# Designing an antibody against archaeal RNA polymerase subunit H

The target is subunit H of an archaeal DNA-directed RNA polymerase, or possibly one domain of it: MPDGGKIDVSLNNLVPKHEVISKSEEDKLLEAIGIRKQQLPKLKVTDPQCKLLGAKIGDVVKISRTDMGPNYYYRRVVK

Starting antibody Fv, with its heavy (HC) and light (LC) chains each numbered sequentially: VH: EVQLQQSGPELVKPGASVKISCKASGYTFTNNAINWVKQSHGKSLEWIGNINPKRGNTSYNQKFKGKATLTVDKSSTTAYMELRSLTSEDSAVYYCTRLNAELVGMDYWGQGTTLTVSS VL: DIVMTQSHKFMSTSVGDRVSITCKASQDVSNYLAWYQQKPGQSPKLLIYSASNRYTGVPDRFTGSGSGTDFTFTISSVQAEDLAVYYCQQLYGLPLTFGGGTKLEIK

Predicted starting complex, target first:
Amino acid sequence: MPDGGKIDVSLNNLVPKHEVISKSEEDKLLEAIGIRKQQLPKLKVTDPQCKLLGAKIGDVVKISRTDMGPNYYYRRVVK
Amino acid sequence: EVQLQQSGPELVKPGASVKISCKASGYTFTNNAINWVKQSHGKSLEWIGNINPKRGNTSYNQKFKGKATLTVDKSSTTAYMELRSLTSEDSAVYYCTRLNAELVGMDYWGQGTTLTVSS
Amino acid sequence: DIVMTQSHKFMSTSVGDRVSITCKASQDVSNYLAWYQQKPGQSPKLLIYSASNRYTGVPDRFTGSGSGTDFTFTISSVQAEDLAVYYCQQLYGLPLTFGGGTKLEIK
């Protein structure tokens, strides 16, 4: 680490991991939570994480934050 | 500020129906499913079903199909559960609860509605 | 249906003790597992979601761990106000199902 006093933001979980989930995982999630995909909180396709992932409009992105232990948040990619 | 306020206790005869209300406030009502849960005599919690308040579609635990009917009124941000053909086995505390879709957990619960079915 | 089993219905402990409550799923539920506290005369309250994440305002003495089928809820130093029944719940598949509950009694 080039600066010992500066915490790497990714190690400090300020920049959480994002991933596109599979269709089968998406279907299970939506069934369990009882809402439609369009009701999920939104993530713009222009978001830097969507560009990095190659995410497309209509994808569901799982956001993994490790700053408070493993947890997951789900967003639907929109224009 | 999120609150789920349920209708008060009910004392009813066998064979009757009851409709329990659940008034939601403090959040956008149509963003999260409302779930209903039964608790008998301090026994474990049983999931009855849910309703998508935006579209009105429902899913039911097979055990409660034909017993429970879930509806919503979006204009009053109120969910309803009707229980039909009541028997003493239906005596319980009934909760409405919000499933937080972002966290995947039931993060707010109503205060419960006690139903007593007695002859 | 996915069966959630809490092997102990009752546990007796003292203030300051460490206590662990287990929950076993009949099939893999990934980390779609929540823990609830129900104090006498109250509604259940969410403590832990996604197996290990503390809900807002939950004291750090409450922790959760595990994934798949075997889950543990731990109170690192029990307080008098922790008298409650603790339930696990899977949110992996319908019907959503709860464990039978573990009543924690404080001596």
């Amino acid at each position: 680490m080039p600066d010992g006093g500066k915490i790497d933001v990714s190690l400090n979980n300020l920049v959480p991991k994002h991933e596109v989930i599979s269709k089968s995982e998406e279907d299970k999630l939506l069934e369990a939570i009882g809402i439609r995909k369009q009701q999920l909180p939104k993530l713009k396709v222009t978001d830097p994480q969507c560009k990095l992932l190659g995410a497309k409009i209509g994808d569901v992105v799982k956001i993994s934050r490790t700053d408070m232990g493993p947890n997951y948040y789900y967003r639907r990619v929109v224009k | 500020e999120v609150q789920l306020q349920q209708s008060g206790p009910e004392l009813v005869k066998p064979g009757a129906s009851v409709k329990i209300s659940c008034k939601a406030s403090g959040y956008t009502f149509t963003n999260n499913a409302i779930n209903w849960v039964k608790q008998s005599h301090g026994k474990s919690l049983e999931w009855i079903g849910n309703i998508n308040p935006k579209r009105g579609n429902t899913s039911y635990n097979q055990k409660f199909k034909g017993k429970a009917t879930l509806t919503v009124d979006k204009s009053s941000t109120t969910a309803y559960m009707e229980l039909r053909s009541l028997t003493s086995e239906d005596s319980a505390v009934y909760y409405c609860t919000r499933l937080n879709a972002e966290l995947v957990g039931m993060d707010y619960w109503g205060q419960g509605t006690t139903l007593t079915v007695s002859s | 249906d996915i069966v959630m089993t809490q092997s102990h219905k009752f546990m007796s402990t003292s203030v300051g003790d460490r206590v662990s409550i287990t929950c076993k799923a009949s099939q893999d539920v990934s980390n779609y597992l929540a823990w609830y506290q129900q104090k006498p005369g109250q509604s259940p309250k969410l403590l832990i979601y996604s197996a290990s994440n503390r809900y807002t305002g939950v004291p750090d003495r409450f922790t959760g761990s595990g994934s798949g089928t075997d889950f543990t809820f731990t109170i690192s130093s029990v307080q008098a106000e922790d008298l409650a029944v603790y339930y696990c719940q899977q949110l992996y598949g319908l019907p959503l199902t709860f464990g039978g509950g573990t009543k924690l009694e404080i001596k």

Every structure and binding outcome here comes from computation, not from experiment.

## The contact at target Arg36

Design 1 makes the replacement HC R55I in CDR-H2, where the arginine rests against target Arg36, a like charge. The predicted verdict on binding: greatly improved. HC Ile55 keeps the contact, probably gaining because it can lie along the target's side chain without repelling it. This design becomes the current lead.

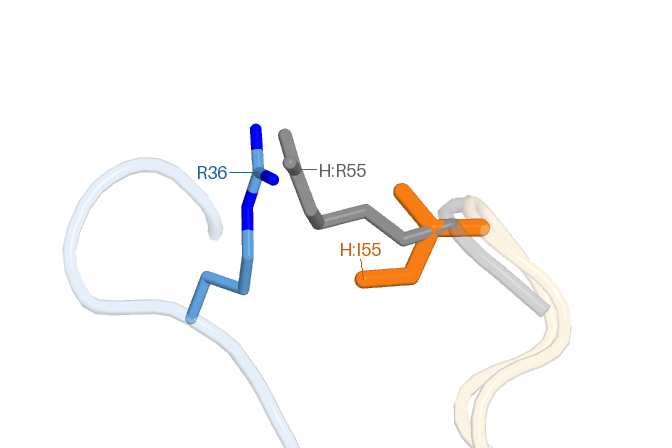
HC R55I beside target Arg36, with the old side chain gray, the new one orange and target residues blue. These views use one predicted model apiece and draw its polar contacts as dashes; only those that persist from model to model count as bonds in the text.

## The helix around target Ile33

Design 2 combines LC Y49F + L94F + L96F. Framework residue LC Tyr49 hydrogen-bonds to target Asn71, while in CDR-L3, LC Leu94 meets target Glu31 and LC Leu96 grazes target Ala32. Predicted binding is far worse than that of the current lead. The pose changes: LC Phe49 has no stable partner, LC Phe94 and Phe96 meet target Lys51, and the latter also reaches target Leu52. The larger CDR-L3 rings may not fit against the helix, though the lost hydroxyl could also matter.

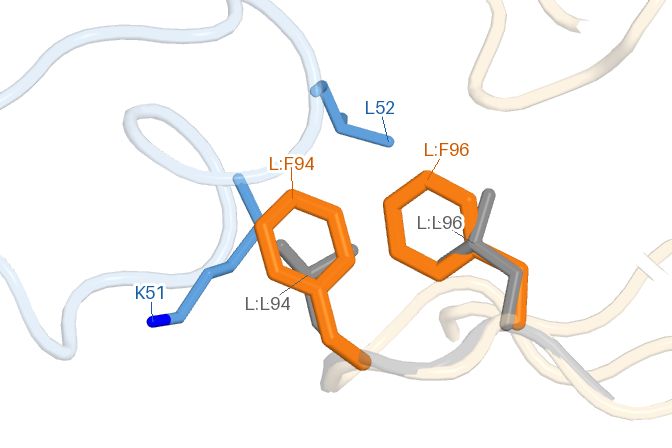
LC L94F + L96F near target Lys51 and Leu52, with the old binder laid onto the new pose.

Design 3 tests HC L99Q, at a CDR-H3 leucine lying against target Ile33. Grafting it onto the current lead is predicted to loosen the grip sharply. The glutamine still meets Ile33, and LC Tyr32 gains contacts with target Leu29 and Ala32. However, HC Ala101 loses target Ile35, and HC Val104 loses target Ile33 and Tyr74. A polar amide may unsettle this hydrophobic patch, at least with these neighbors.

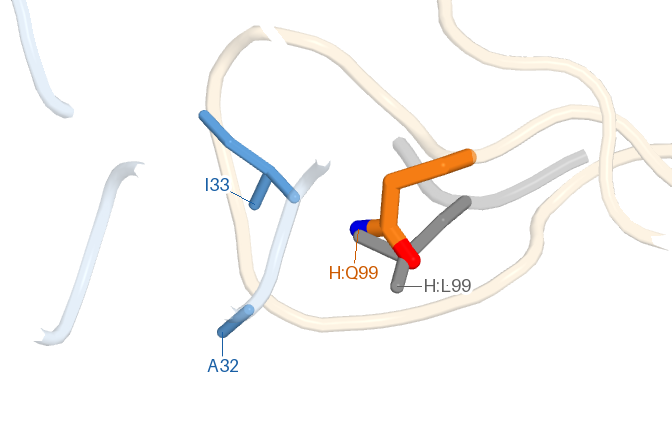
HC L99Q with target Ala32 and Ile33.

## The target's strands and Pro70 loop

Design 4 introduces LC N31H in CDR-L1, where the asparagine only brushes target Lys62 and Tyr72. The variant is expected to bind about as well as the current lead. The histidine lies against Tyr72 and hydrogen-bonds to target Tyr74, but these contacts bring no clear gain, and it is not kept.

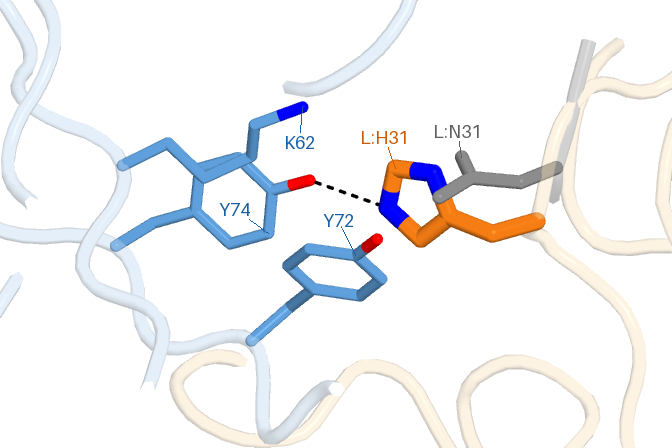
LC N31H among target Lys62, Tyr72 and Tyr74.

Design 5 joins HC T30V + N52Q with LC N53Y + Y92K. The HC Thr30 backbone and HC Asn52 hydrogen-bond to target Gln39. LC Asn53, in CDR-L2, bonds to the backbone of target Pro70 and sits against Asn71 and Tyr72, while LC Tyr92 meets target Lys28. The computed verdict: binding is greatly worsened. No reliable pose emerges, so the cause is uncertain. Crowding at Pro70, altered bonding to Gln39 and a lysine facing Lys28 are all plausible.

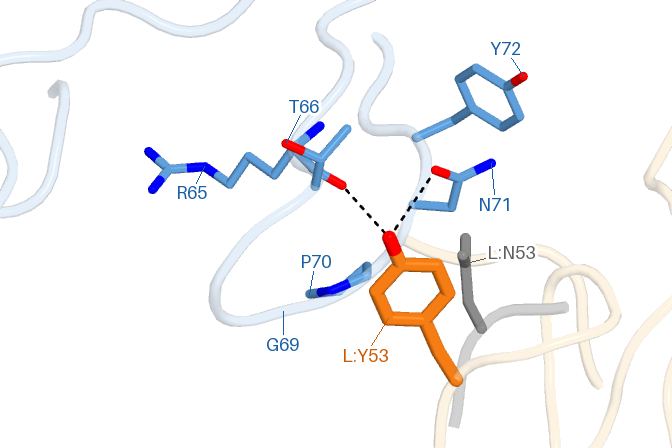
LC N53Y near target Pro70, Asn71 and Tyr72.

Design 6 combines HC L103I with LC N53K + L96F. HC Leu103 grazes target Tyr72, LC Asn53 holds the Pro70 loop, and LC Leu96 brushes target Ala32. Modelled binding is far weaker than that of the current lead, again without a dependable pose. Larger residues at LC 53 and LC 96 have each now appeared in two poor designs, which suggests limited room without proving it.

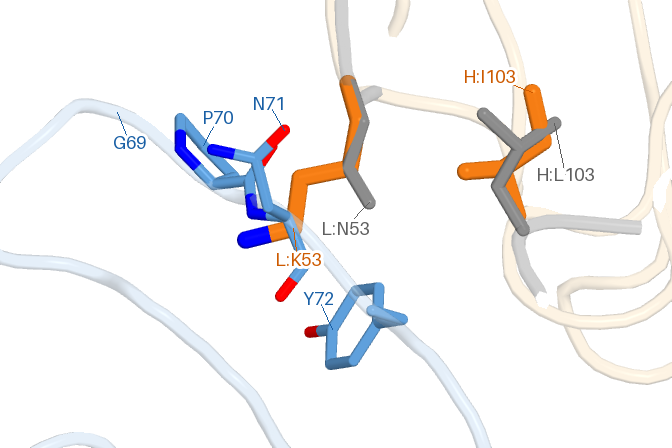
LC N53K + HC L103I near target Pro70, Asn71 and Tyr72, with the variant laid onto the earlier design's pose.

Design 7 brings together HC K54E + L99Q + L103F and LC N53G. HC Lys54 lies against target Gln39, HC Leu99 against Ile33, HC Leu103 lightly against Tyr72, and LC Asn53 against the Pro70 loop. Adding these replacements improves the predicted grip, and all pass into the current lead.

HC Glu54 forms a salt bridge with target Arg36 and a hydrogen bond to Gln39, and HC Phe103 meets target Tyr73. LC Gly53 only skims the loop, while LC Ser50 gains a bond to the target Tyr72 backbone. HC Gln99 comes with the same hydrophobic losses as in design 3, so its partners presumably compensate. Charge pairing, aromatic contact and a closer backbone fit could each contribute.

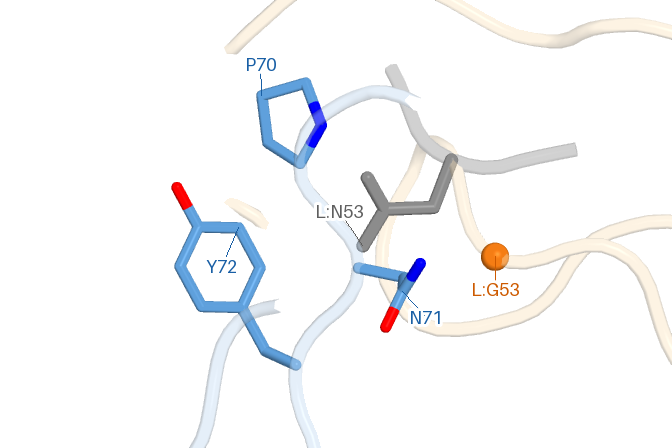
LC N53G beside target Pro70, Asn71 and Tyr72.

Design 8 tries LC S52R + G53N + Y92V. LC Ser52 hydrogen-bonds to the target Pro70 backbone, LC Gly53 skims Pro70 and Asn71, and LC Tyr92 rests on target Lys28. This variant is predicted to bind worse. LC Asn53 bonds to the Asn71 backbone, but the bonds from LC 52 to Pro70 and from LC Ser50 to Tyr72 disappear, and LC Val92 scarcely reaches the helix. Added bulk may hold CDR-L2 away from the target's backbone.

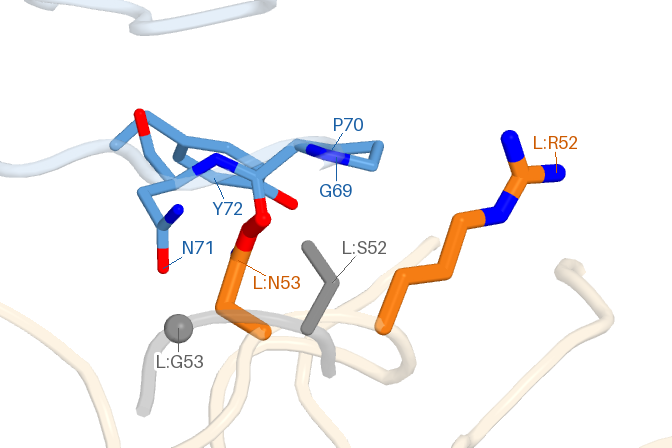
LC S52R + G53N beside target Gly69, Pro70, Asn71 and Tyr72.

Design 9 combines HC N100D with LC S52I + L91K. HC Asn100 grazes target Ile33, LC Ser52 bonds to Pro70, and LC Leu91 brushes target Ala32. The predicted verdict on binding: worsened. HC Asp100 remains marginal, LC Lys91 bonds to the Ala32 backbone, and LC Tyr49 bonds to target Asn71. LC Ile52 touches Pro70 and Tyr72, yet the same backbone bonds vanish as in design 8, a likely cost alongside the new charges near the helix.

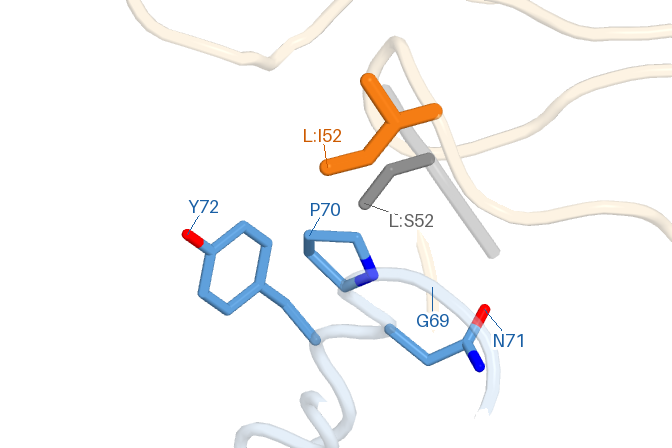
LC S52I beside target Gly69, Pro70, Asn71 and Tyr72.

Design 10 makes HC N31A + E102D and LC S52G. HC Asn31 brushes target Ile35 and Gln39, and LC Ser52 bonds to Pro70. HC Glu102 touches target Pro41 and Tyr73, pairs backbones with Tyr74 and forms a salt bridge with Arg75. Computed binding is on par with that of the current lead, which stays. HC Ala31 remains peripheral, and HC Asp102 keeps all but the Tyr73 contact. LC Gly52 and Gly53 bond to Pro70 through their backbones, apparently standing in for the serine.

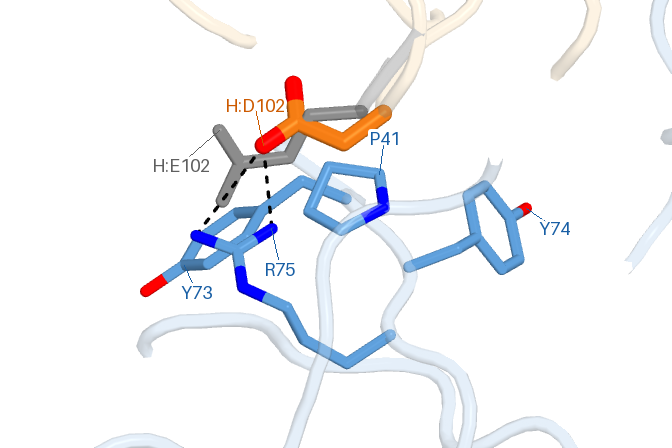
HC E102D with target Pro41, Tyr73, Tyr74 and Arg75.

## Across the helix and strands

Design 11 joins HC V104P with LC N31H + Y49I. HC Val104 now only grazes target Leu29 and Ile33, LC Asn31 meets target Tyr72, and LC Tyr49 lies against target Asn71. Grafting these on strengthens the predicted grip, and all enter the current lead.

HC Pro104 settles against Leu29 and Ile33, LC His31 again bonds to target Tyr74, and LC Ile49 spans Asn71 and Tyr73. LC Tyr32 loses target Ala32, but LC Gly53 and Arg54 gain backbone bonds to target Pro70 and Met68. Since the histidine was neutral alone, the likelier contributors are the rigid, nonpolar proline and the compact isoleucine, which may let CDR-L2 draw closer.

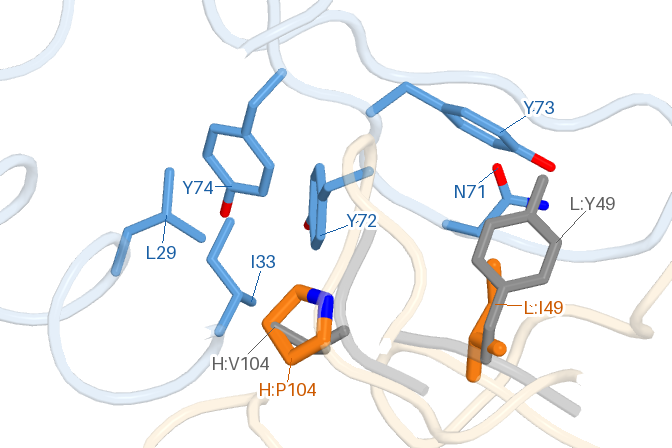
LC Y49I + HC V104P with target Leu29, Ile33, Asn71 and Tyr73.

Design 12 tests LC S52T, where the serine touches target Pro70 and bonds to its backbone. The variant is expected to bind about equally well and is not kept. Threonine preserves both interactions, probably because it is small and retains a hydroxyl. Elsewhere, LC Ile49 loses target Tyr73, while the salt bridge from HC Glu54 to target Arg36, absent in the current lead, returns.

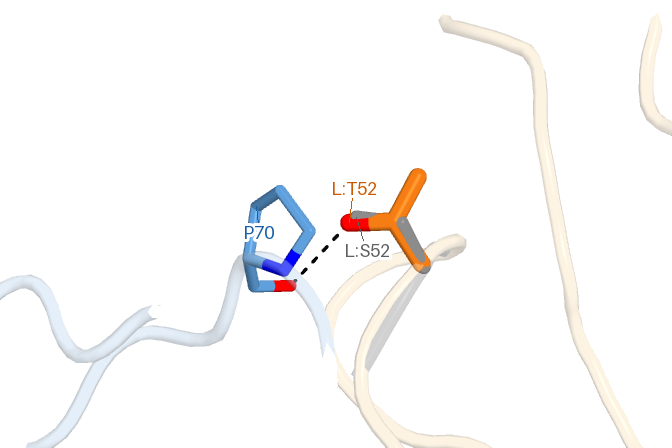
LC S52T beside target Pro70.

Design 13 combines HC A33T + N52M + N100F + P104N. HC Ala33 sits against target Gly34, HC Asn52 bonds to Gln39, HC Asn100 grazes Ile33, and HC Pro104 covers Leu29 and Ile33. The modelled verdict: binding is greatly worsened. Without a trustworthy pose, no replacement can be singled out. Methionine cannot reproduce the amide's bond to Gln39, and threonine may crowd Gly34.

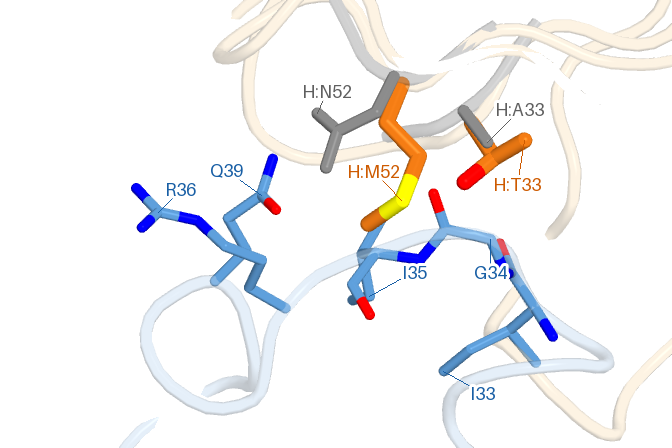
HC A33T + N52M near target Gly34 and Gln39, with the variant laid onto the earlier design's pose.

Design 14 makes LC I49S + S52L + L91Y. LC Ile49 spans target Asn71 and Tyr73, LC Ser52 bonds to Pro70, and LC Leu91 brushes Ala32. Predicted binding is worse than that of the current lead. LC Ser49 makes no lasting contact, LC Leu52 touches Pro70 without bonding, and LC Tyr91 remains marginal. Backbone bonds to target Tyr72 and Met68 also go. Gains elsewhere, including a bond from LC Tyr32 to target Glu25, apparently cannot offset the weakened CDR-L2 contact.

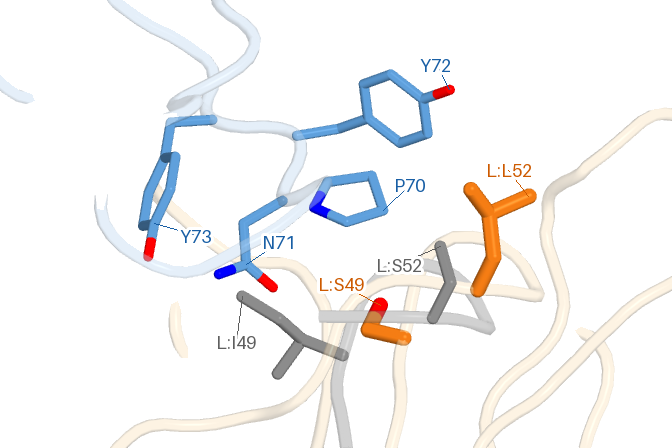
LC I49S + S52L with target Pro70, Asn71, Tyr72 and Tyr73.

Design 15 joins HC A33Y + A101V + E102W with LC I49M. HC Ala33 meets target Gly34, HC Ala101 lightly contacts Ile33, Ile35 and Gln39 to Pro41, HC Glu102 pairs with Arg75, and LC Ile49 spans Asn71 and Tyr73. Adding these is predicted to loosen the grip sharply, and no credible pose results. Tryptophan cannot form the salt bridge, and larger residues at the alanine sites may clash, though neither effect is isolated.

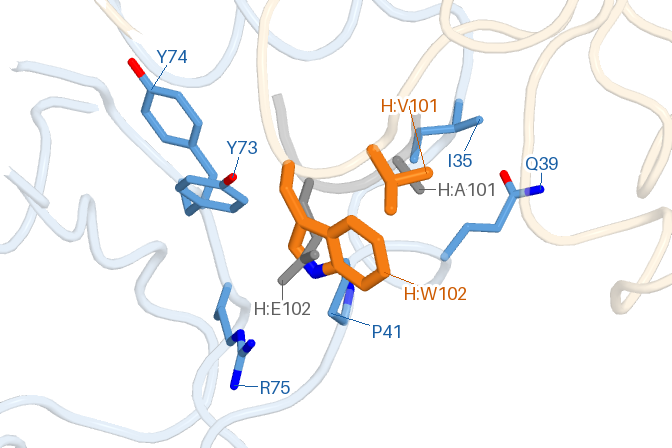
HC A101V + E102W near target Ile35, Pro41, Tyr73 and Arg75, with the variant laid onto the earlier design's pose.

## What the target wants

The best design overall is design 11, which has a confidently modelled interface and far better predicted binding than the start. It carries HC K54E + R55I + L99Q + L103F + V104P and LC N31H + Y49I + N53G.

Final sequence: VH: EVQLQQSGPELVKPGASVKISCKASGYTFTNNAINWVKQSHGKSLEWIGNINPEIGNTSYNQKFKGKATLTVDKSSTTAYMELRSLTSEDSAVYYCTRQNAEFPGMDYWGQGTTLTVSS VL: DIVMTQSHKFMSTSVGDRVSITCKASQDVSHYLAWYQQKPGQSPKLLIISASGRYTGVPDRFTGSGSGTDFTFTISSVQAEDLAVYYCQQLYGLPLTFGGGTKLEIK

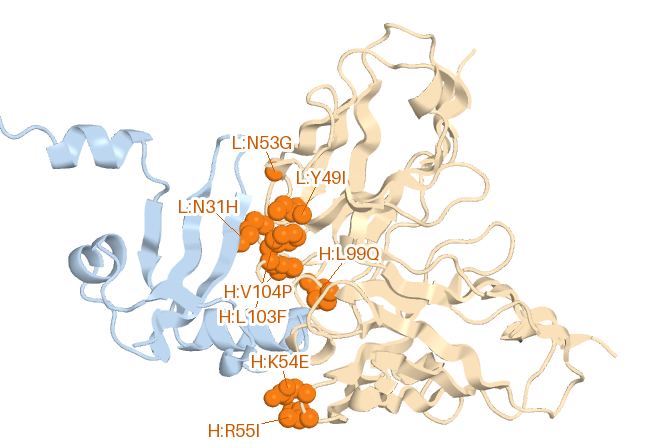
The final complex, with the target pale blue, the binder pale orange and the side chains that differ from the start as orange spheres.

The predictions most clearly favor a nonpolar residue over a positive one at HC 55, facing target Arg36. Other preferences rest largely on combined replacements. They point to glutamate at HC 54, asparagine at HC 52 for target Gln39, and an acid at HC 102 for target Arg75. Nonpolar contacts come from HC Pro104 on target Leu29 and Ile33, and from HC Phe103 and LC Ile49 on target Tyr73. Along the target's Met68 to Tyr72 backbone, the models favor small residues: serine, threonine or glycine at LC 52, and glycine at LC 53.

The predictions discourage bulk at LC 52, LC 53 and HC 33, phenylalanines at LC 94 and LC 96, removing LC Tyr92 from target Lys28, and introducing HC Gln99 without its accompanying replacements.